# Substitutions in a minibinder against an Aspergillus Ecp2 domain protein

The starting design is a helical minibinder of 78 residues that lies against a mostly helical face of its target, an Ecp2 effector protein domain-containing protein from Aspergillus.

Target sequence: MMSPSTIAYLFSTALAVLTPLAAAKGCYSGGESYSSVATGHEILEEAVNACDILEGIYVSGASRPHCSNFQSGNRVNWEVTNESGSKAILSSIDCVAALRTEIEACPRGSLQTYGPFLIKYDPNAGAC

Starting binder: DKEFLKEIMKLIKEQGKAKEVDEFVKKRKNSPPSKVGLLKLIFFGYTDIALKLHKAFEENDKELFDKTMEELKEKAKQ

Computed backbone of the complex, before any changes:
């Protein structure tokens, strides 16, 4: 008979399988690490460039994707969605701060809420 | 504000990172100095400080700005 701790571990593993990548909030558990794309410094420099493109006014439900190629031949996909019921403004500073937090916490990418915004950073193999 | 960027660059250079600071500034010379300073703070791990200063700029909150700059100076001594 499995112990309570073993049962909890199996349940946690099953829960990870049941969370679709696109719907899950938090760190992605699979996929490419940003380190296969570039150094952390290079990733964060490109996040600044991405945020200059992603900043601005988002009407309710609006979404903006962006894709960045790196010298490795790999990429990062970025996306911001206004999930709130009202217009919201994303500043580039808030965008970079959020992405630094996510890159530091989630090496394989993330989908996380910051105020009205759902923010995705997703390192992937292959070019845009 | 050029004075803000100058203060940030001084604090960062005192941590022995002068070359990275110079390169970062060169890459961003066409951006507003306040934005460059905030980005530098984020790059060097002072993300919460940068967000507070950003809010202080947006709201013209001098009290928040002064308090947050003192907080930064204390952290930079560590």
């Amino acid at each position: 008979m499995m112990s309570p701790s073993t049962i909890a571990y199996l349940f946690s593993t099953a829960l990870a399988v049941l969370t679709p990548l696109a719907a899950a909030k938090g760190c992605y558990s699979g996929g490419e690490s940003y380190s296969s794309v570039a150094t952390g410094h290079e990733i964060l420099e490109e996040a600044v460039n991405a945020c200059d493109i992603l900043e601005g006014i988002y009407v309710s439900g609006a979404s903006r994707p962006h894709c960045s190629n790196f010298q490795s031949g790999n990429r990062v996909n970025w996306e911001v969605t206004n999930e709130s019921g009202s217009k919201a403004i994303l500043s580039s500073i808030d965008c970079v701060a959020a992405l630094r937090t996510e890159i530091e916490a989630c090496p394989r990418g993330s989908l996380q809420t910051y105020g009205p915004f759902l923010i995705k950073y997703d390192p992937n193999a292959g070019a845009c | 504000d050029k004075e803000f960027l100058k203060e940030i660059m001084k604090l960062i250079k005192e941590q022995g990172k002068a070359k990275e600071v110079d390169e970062f500034v060169k890459k961003r010379k066409n951006s507003p100095p306040s934005k460059v300073g905030l980005l530098k703070l984020i790059f060097f791990g002072y993300t919460d400080i940068a967000l507070k200063l950003h809010k202080a700029f947006e709201e013209n909150d001098k009290e928040l700005f002064d308090k947050t700059m003192e907080e930064l100076k204390e952290k930079a001594k560590q």

The binder's third helix sets Leu38, Leu39, Ile42 and Phe43 on a nonpolar patch that includes target Leu44, Val48, Ile93, Val96 and Ala97. Its fourth helix adds Thr47, Leu51 and His54, while its Lys27 and Lys35 pair with target Glu45 and Asp52. Every structure and outcome here is computed, not measured in a laboratory.

Each variant is made from, and compared with, the parent: the best design so far.

## Variant 1

Binder Leu39 rests on target Val48, Ile93 and Val96. What happens to affinity when Leu39→Asn is introduced?

Predicted affinity falls sharply, and no reliable binding pose emerges. Asparagine probably gives up leucine's nonpolar packing without making useful contacts in return.

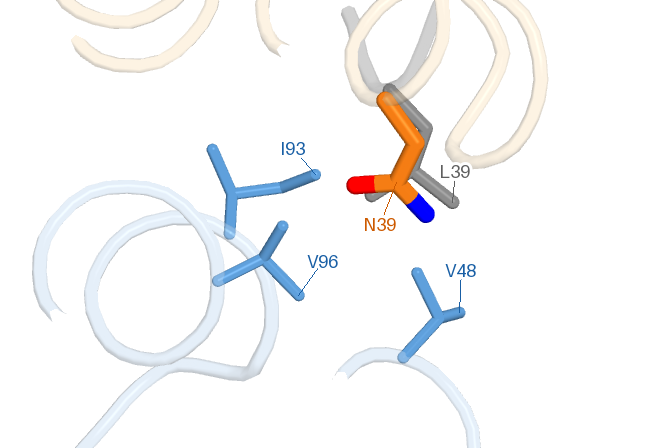
Leu39→Asn, with the old side chain in gray, the new one in orange and target Val48, Ile93 and Val96 in blue. Each close-up shows one of several predicted models, with close polar atoms joined by dashes; the text follows the consensus of the predictions, so the two can differ.

## Variant 2

Binder Thr47 touches target Ala97, while Asp66, in the binder's fifth helix, has no stable target contact. How do Thr47→Ser and Asp66→Asn affect the favourability of binding?

It goes down steeply in the prediction, leaving the binder's placement uncertain. Losing threonine's methyl group may loosen the packing, though the two substitutions cannot be separated.

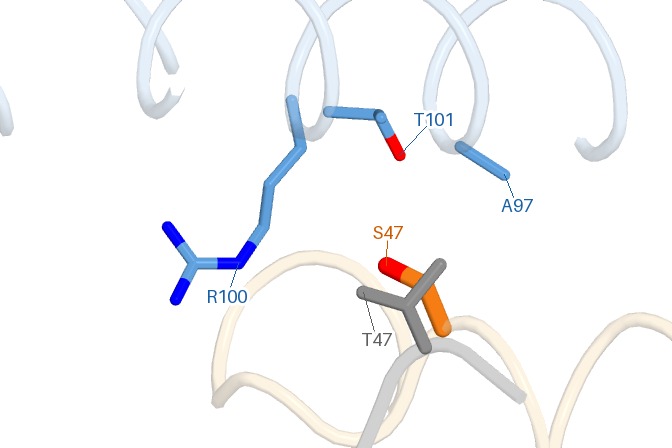
Thr47→Ser overlaid on the parent's pose, near target Ala97, Arg100 and Thr101.

## Variant 3

Gly45, in a binder loop, grazes target Arg100. Binder His54 hydrogen-bonds to target Ser91 and leans on Ile93. Do Gly45→Pro and His54→Pro damage the interface?

Yes, predicted binding suffers badly, with no convincing complex. Proline restricts the backbone and lacks the amide hydrogen a helix uses, so either substitution could distort the binder.

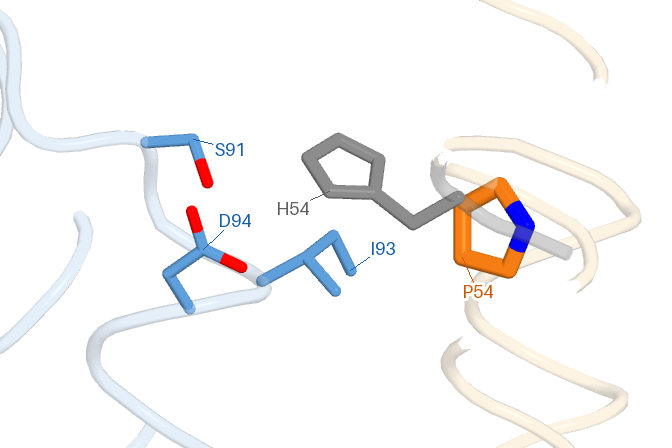
His54→Pro overlaid on the parent's pose, near target Ser91, Ile93 and Asp94.

## Variant 4

Binder Lys35 forms a salt bridge with target Asp52 and a hydrogen bond with Ser92. Would the design bind better or worse after Lys35→Leu?

Much worse, by the prediction, which settles on no dependable pose. Leucine can make neither interaction and probably suits this acidic spot poorly.

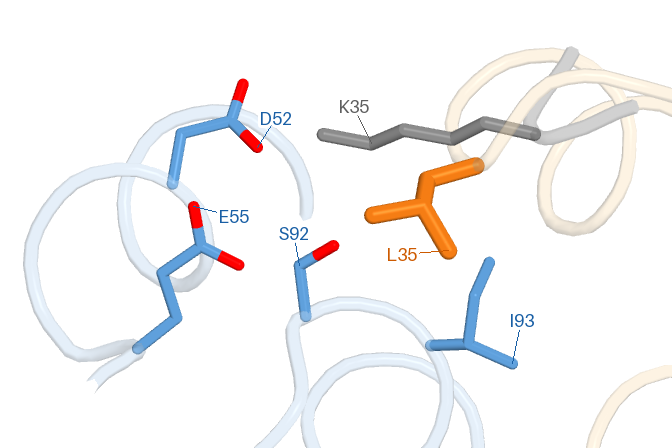
Lys35→Leu overlaid on the parent's pose, near target Asp52, Glu55, Ser92 and Ile93.

## Variant 5

Binder Thr47 meets target Ala97, and binder His54 meets target Ser91 and Ile93. With Thr47→Ser and His54→Gln, does the binder hold on any differently?

Yes, its modelled hold is far weaker and its position unresolved. Thr47→Ser is shared with variant 2, which makes it the suspect, although it is never tested alone.

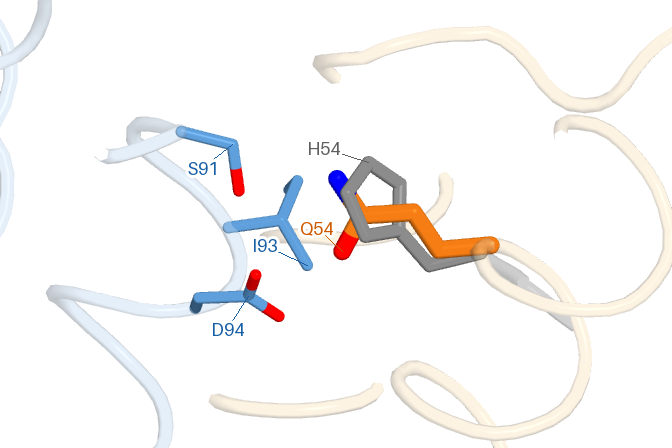
His54→Gln overlaid on the parent's pose, near target Ser91, Ile93 and Asp94.

## Variant 6

Binder Phe43 lies against target His41, Leu44 and Glu45, while binder Lys35 engages target Asp52 and Ser92. What happens to affinity with Lys35→Ser and Phe43→Leu?

Computed affinity drops greatly, and no trustworthy arrangement appears. Removing a salt bridge and an aromatic ring together plausibly weakens two separate anchors.

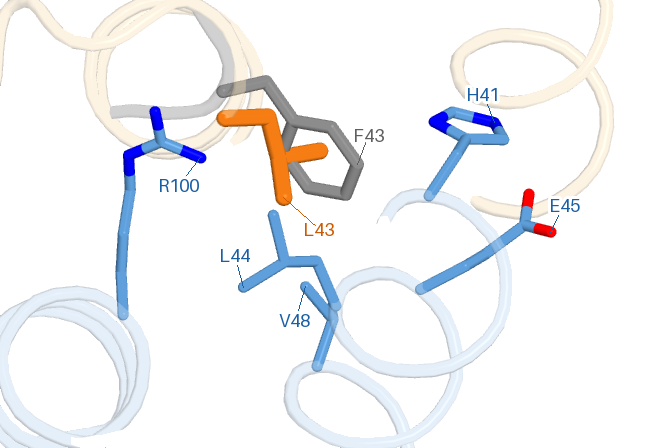
Phe43→Leu among target His41, Leu44, Glu45, Val48 and Arg100.

## Variant 7

The parent still has Lys35 paired with target Asp52, and Phe43 against target His41, Leu44 and Glu45. How do Lys35→Arg and Phe43→Leu affect the favourability of binding?

It is predicted to go down. Arg35 keeps both of lysine's interactions, while Leu43 touches target Leu44 and Val48 but misses His41 and Glu45, which may explain the loss. Only position 35 differs from variant 6, so the milder decline supports a long, positive side chain there.

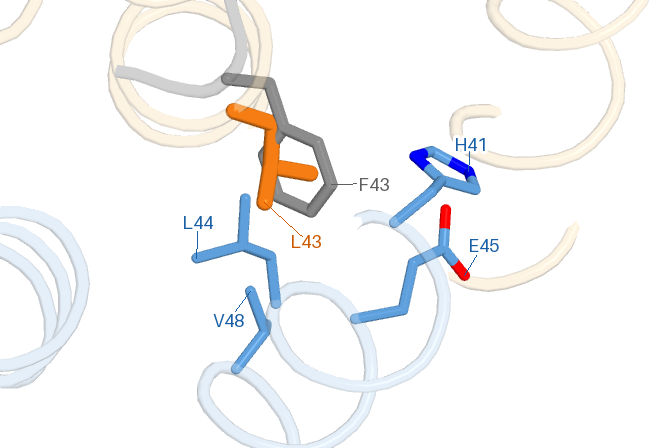
Phe43→Leu beside target His41, Leu44, Glu45 and Val48.

## Variant 8

Binder Ile42 nestles against target Val96, Ala97 and Arg100, with a backbone hydrogen bond to that arginine. Does Ile42→Phe damage the interface?

Yes, binding is expected to suffer severely. No credible pose is found, perhaps because the ring is too bulky for the space isoleucine fills.

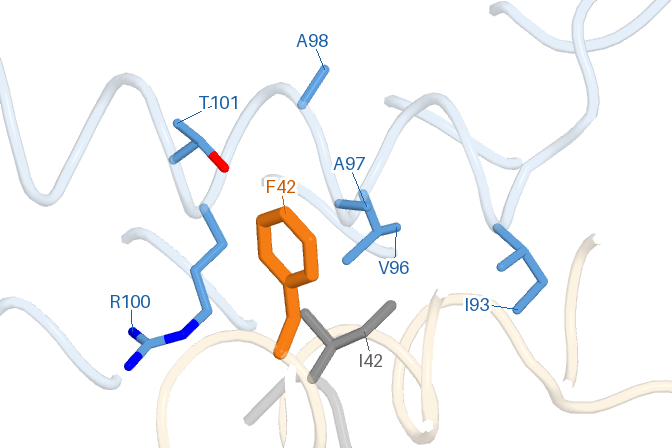
Ile42→Phe overlaid on the parent's pose, near target Ile93, Val96, Ala97 and Arg100.

## Variant 9

Binder Leu39 covers target Val48, Ile93 and Val96. Would binding be better or worse after Leu39→Glu?

Worse, as modelled. Of those three contacts, Glu39 keeps only Val48, and binder Lys35 loses its hydrogen bond to target Ser92. The new carboxylate sits close to target Asp52, so repulsion probably compounds the lost packing.

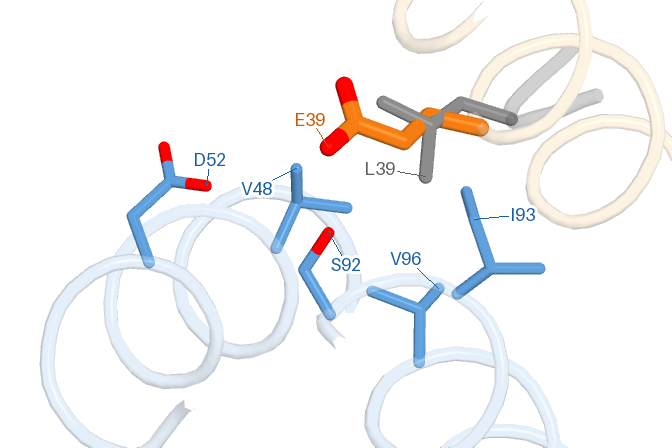
Leu39→Glu among target Val48, Asp52, Ser92, Ile93 and Val96.

## Variant 10

Lys40, in the binder's third helix, makes no lasting target contact, and binder His54 touches target Ser91 and Ile93. With Lys40→Leu and His54→Gln, does the binder hold on any differently?

Yes, it is predicted to hold on far better, and this variant becomes the parent. Gln54 keeps histidine's contacts and adds a hydrogen bond to target Asp94, while binder Ile42 now also reaches target Ile93.

Glutamine's flexible amide may suit this polar edge. Yet the same substitution does not rescue variant 5, and Leu40, though it has no regular target partner, could help indirectly. Neither earns sole credit.

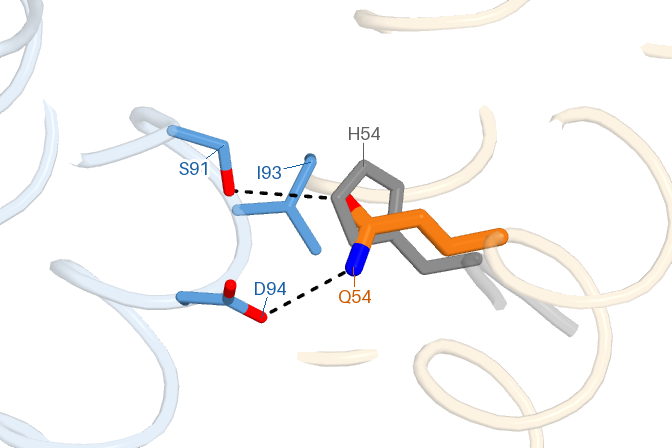
His54→Gln beside target Ser91, Ile93 and Asp94.

## Variant 11

The new parent retains Leu39 against target Val48, Ile93 and Val96. What happens to affinity when Leu39→Gln is introduced?

Predicted affinity rises greatly, and Gln39 is carried forward with Leu40 and Gln54. It still touches target Val48 and now hydrogen-bonds to Asp52 and Ser92, while binder Arg28 gains packing against target Glu45.

This position apparently borders nonpolar and polar surfaces. Glutamine seems to span them, being one methylene longer than asparagine and free of glutamate's charge.

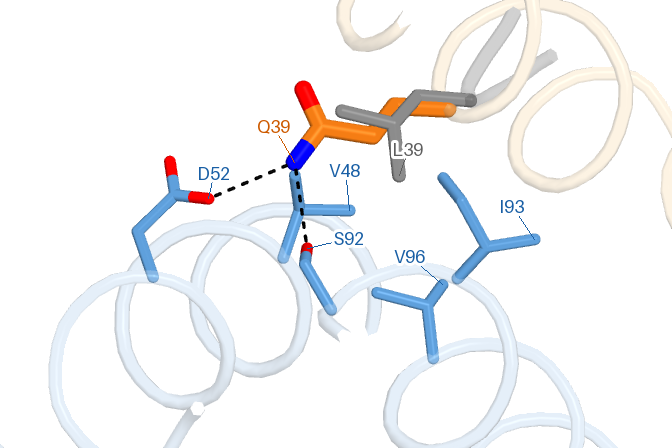
Leu39→Gln among target Val48, Asp52, Ser92, Ile93 and Val96.

## Variant 12

Binder Leu51 sits on target Ala97. How does Leu51→Asn affect the favourability of binding?

Computed favourability goes down. Asn51 only brushes target Ile93 and Ala97, and binder Gln54 loses its bond to target Asp94. Leucine's packing probably helps seat the fourth helix.

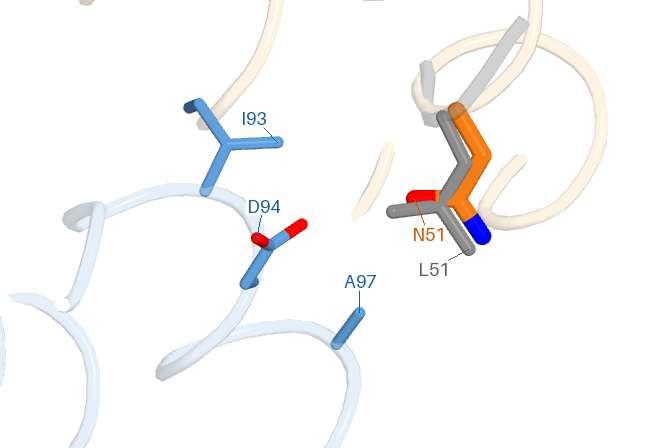
Leu51→Asn near target Ile93, Asp94 and Ala97.

## Variant 13

Binder Phe43 contacts target His41, Leu44 and Glu45 and has a backbone hydrogen bond to Arg100. Lys62, in the binder's fifth helix, has no consistent target partner. Do Phe43→Lys and Lys62→Glu damage the interface?

Yes, modelled binding suffers heavily. Lys43 keeps the backbone bond and forms a salt bridge with target Glu45, but leaves His41 and Leu44. Binder Phe44 picks up target His41, while binder Ile42 loses target Ile93. The new charge pair seems a poor replacement for aromatic packing, though Glu62 may also contribute.

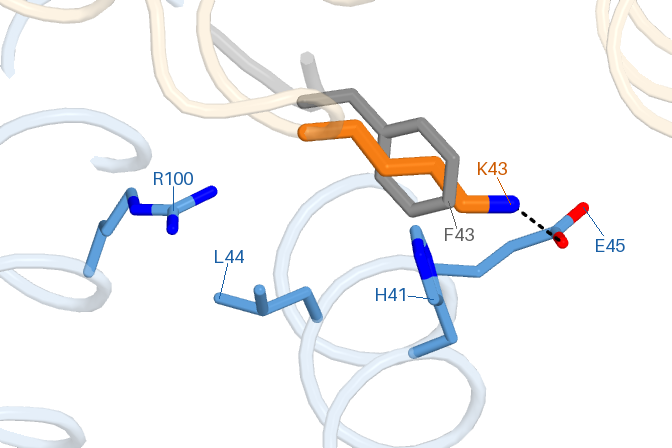
Phe43→Lys beside target His41, Leu44, Glu45 and Arg100.

## Variant 14

In the binder's second helix, Phe24 touches target Val48, and Arg28 pairs with target Glu45 and hydrogen-bonds to Asn49. Would binding be better or worse after Phe24→Ala and Arg28→Leu?

Far worse, in the prediction. Ala24 loses contact, Leu28 touches only target Val48, and binder Gln39 loses both hydrogen bonds. Binder Lys27 gains packing on target Glu45 and binder Lys35 a bond to target Ser92, apparently too little to compensate. Either substitution could be responsible.

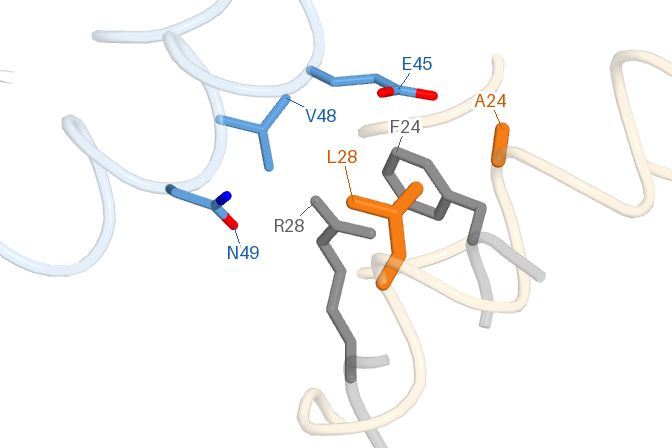
Phe24→Ala and Arg28→Leu near target Glu45, Val48 and Asn49.

## Variant 15

Binder Lys27 forms a salt bridge with target Glu45, and binder Gln39 spans target Val48, Asp52 and Ser92. With Lys27→Tyr and Gln39→Thr, does the binder hold on any differently?

Yes, its computed hold weakens drastically. Tyr27 finds no steady partner, Thr39 retains only target Val48, and binder Arg28 also lets go of target Glu45. The missing charge and threonine's short reach may both matter.

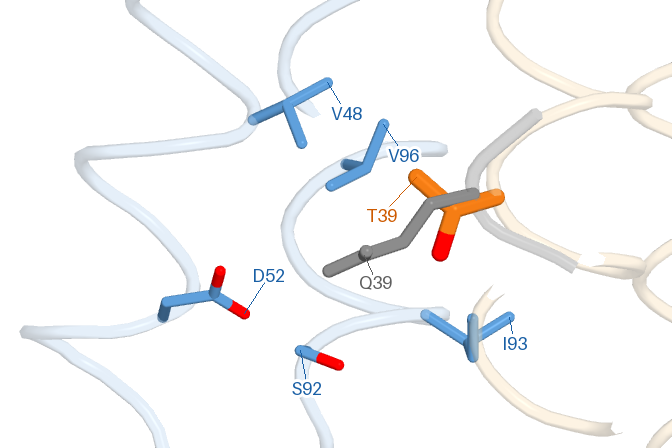
Gln39→Thr among target Val48, Asp52, Ser92, Ile93 and Val96.

## Variant 16

Binder Gln39 touches target Val48 and hydrogen-bonds to Asp52 and Ser92. What happens to affinity with Gln39→Trp?

Predicted affinity holds about steady, and the parent keeps glutamine. Trp39 spreads over target Val48, Asp52, Ser92 and Ile93 and hydrogen-bonds to Ser92. Broader packing may offset the lost bond to Asp52.

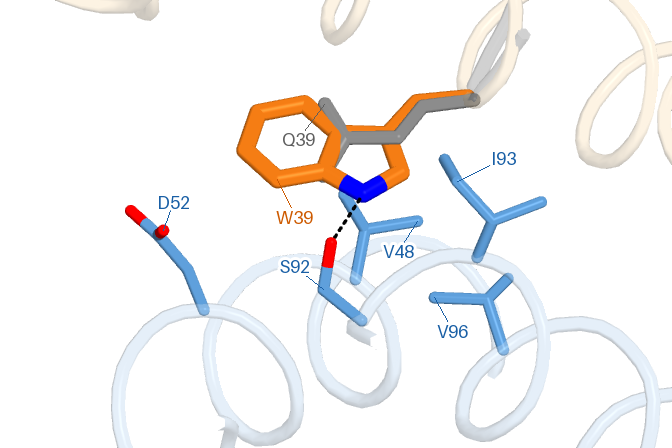
Gln39→Trp among target Val48, Asp52, Ser92, Ile93 and Val96.

## What this target wants from a binder

The best design is variant 11, carrying Leu39→Gln, Lys40→Leu and His54→Gln. Its interface is confidently modelled, and its predicted binding is far better than the starting design's.

Final binder: DKEFLKEIMKLIKEQGKAKEVDEFVKKRKNSPPSKVGLQLLIFFGYTDIALKLQKAFEENDKELFDKTMEELKEKAKQ

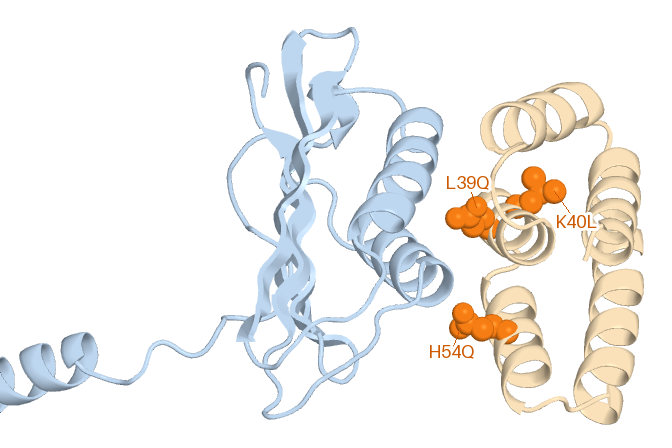
The final complex, with the target in pale blue, the binder in pale orange and its Gln39, Leu40 and Gln54 side chains as orange spheres.

The predictions favor a closely fitted, mostly nonpolar centre, with binder Leu38, Ile42, Thr47 and Leu51 over target Ile93, Val96 and Ala97, and binder Phe43 and Phe24 over target Leu44 and Val48. Around it, they favor positive side chains at binder positions 27, 28 and 35, facing target Glu45, Asp52 and Glu55. Binder position 39 does best with a long, neutral side chain that both packs and donates a hydrogen bond. Glutamine at 54, in company with Leu40, is favored beside target Ser91 and Asp94.

They disfavor short polar or acidic residues at binder position 39, a bulky ring at 42, lost charge at 35 and asparagine at 51. On the less direct evidence of paired substitutions, they also argue against replacing Phe43, trimming Thr47, placing proline at 45 or 54, and stripping the second helix of its contacts.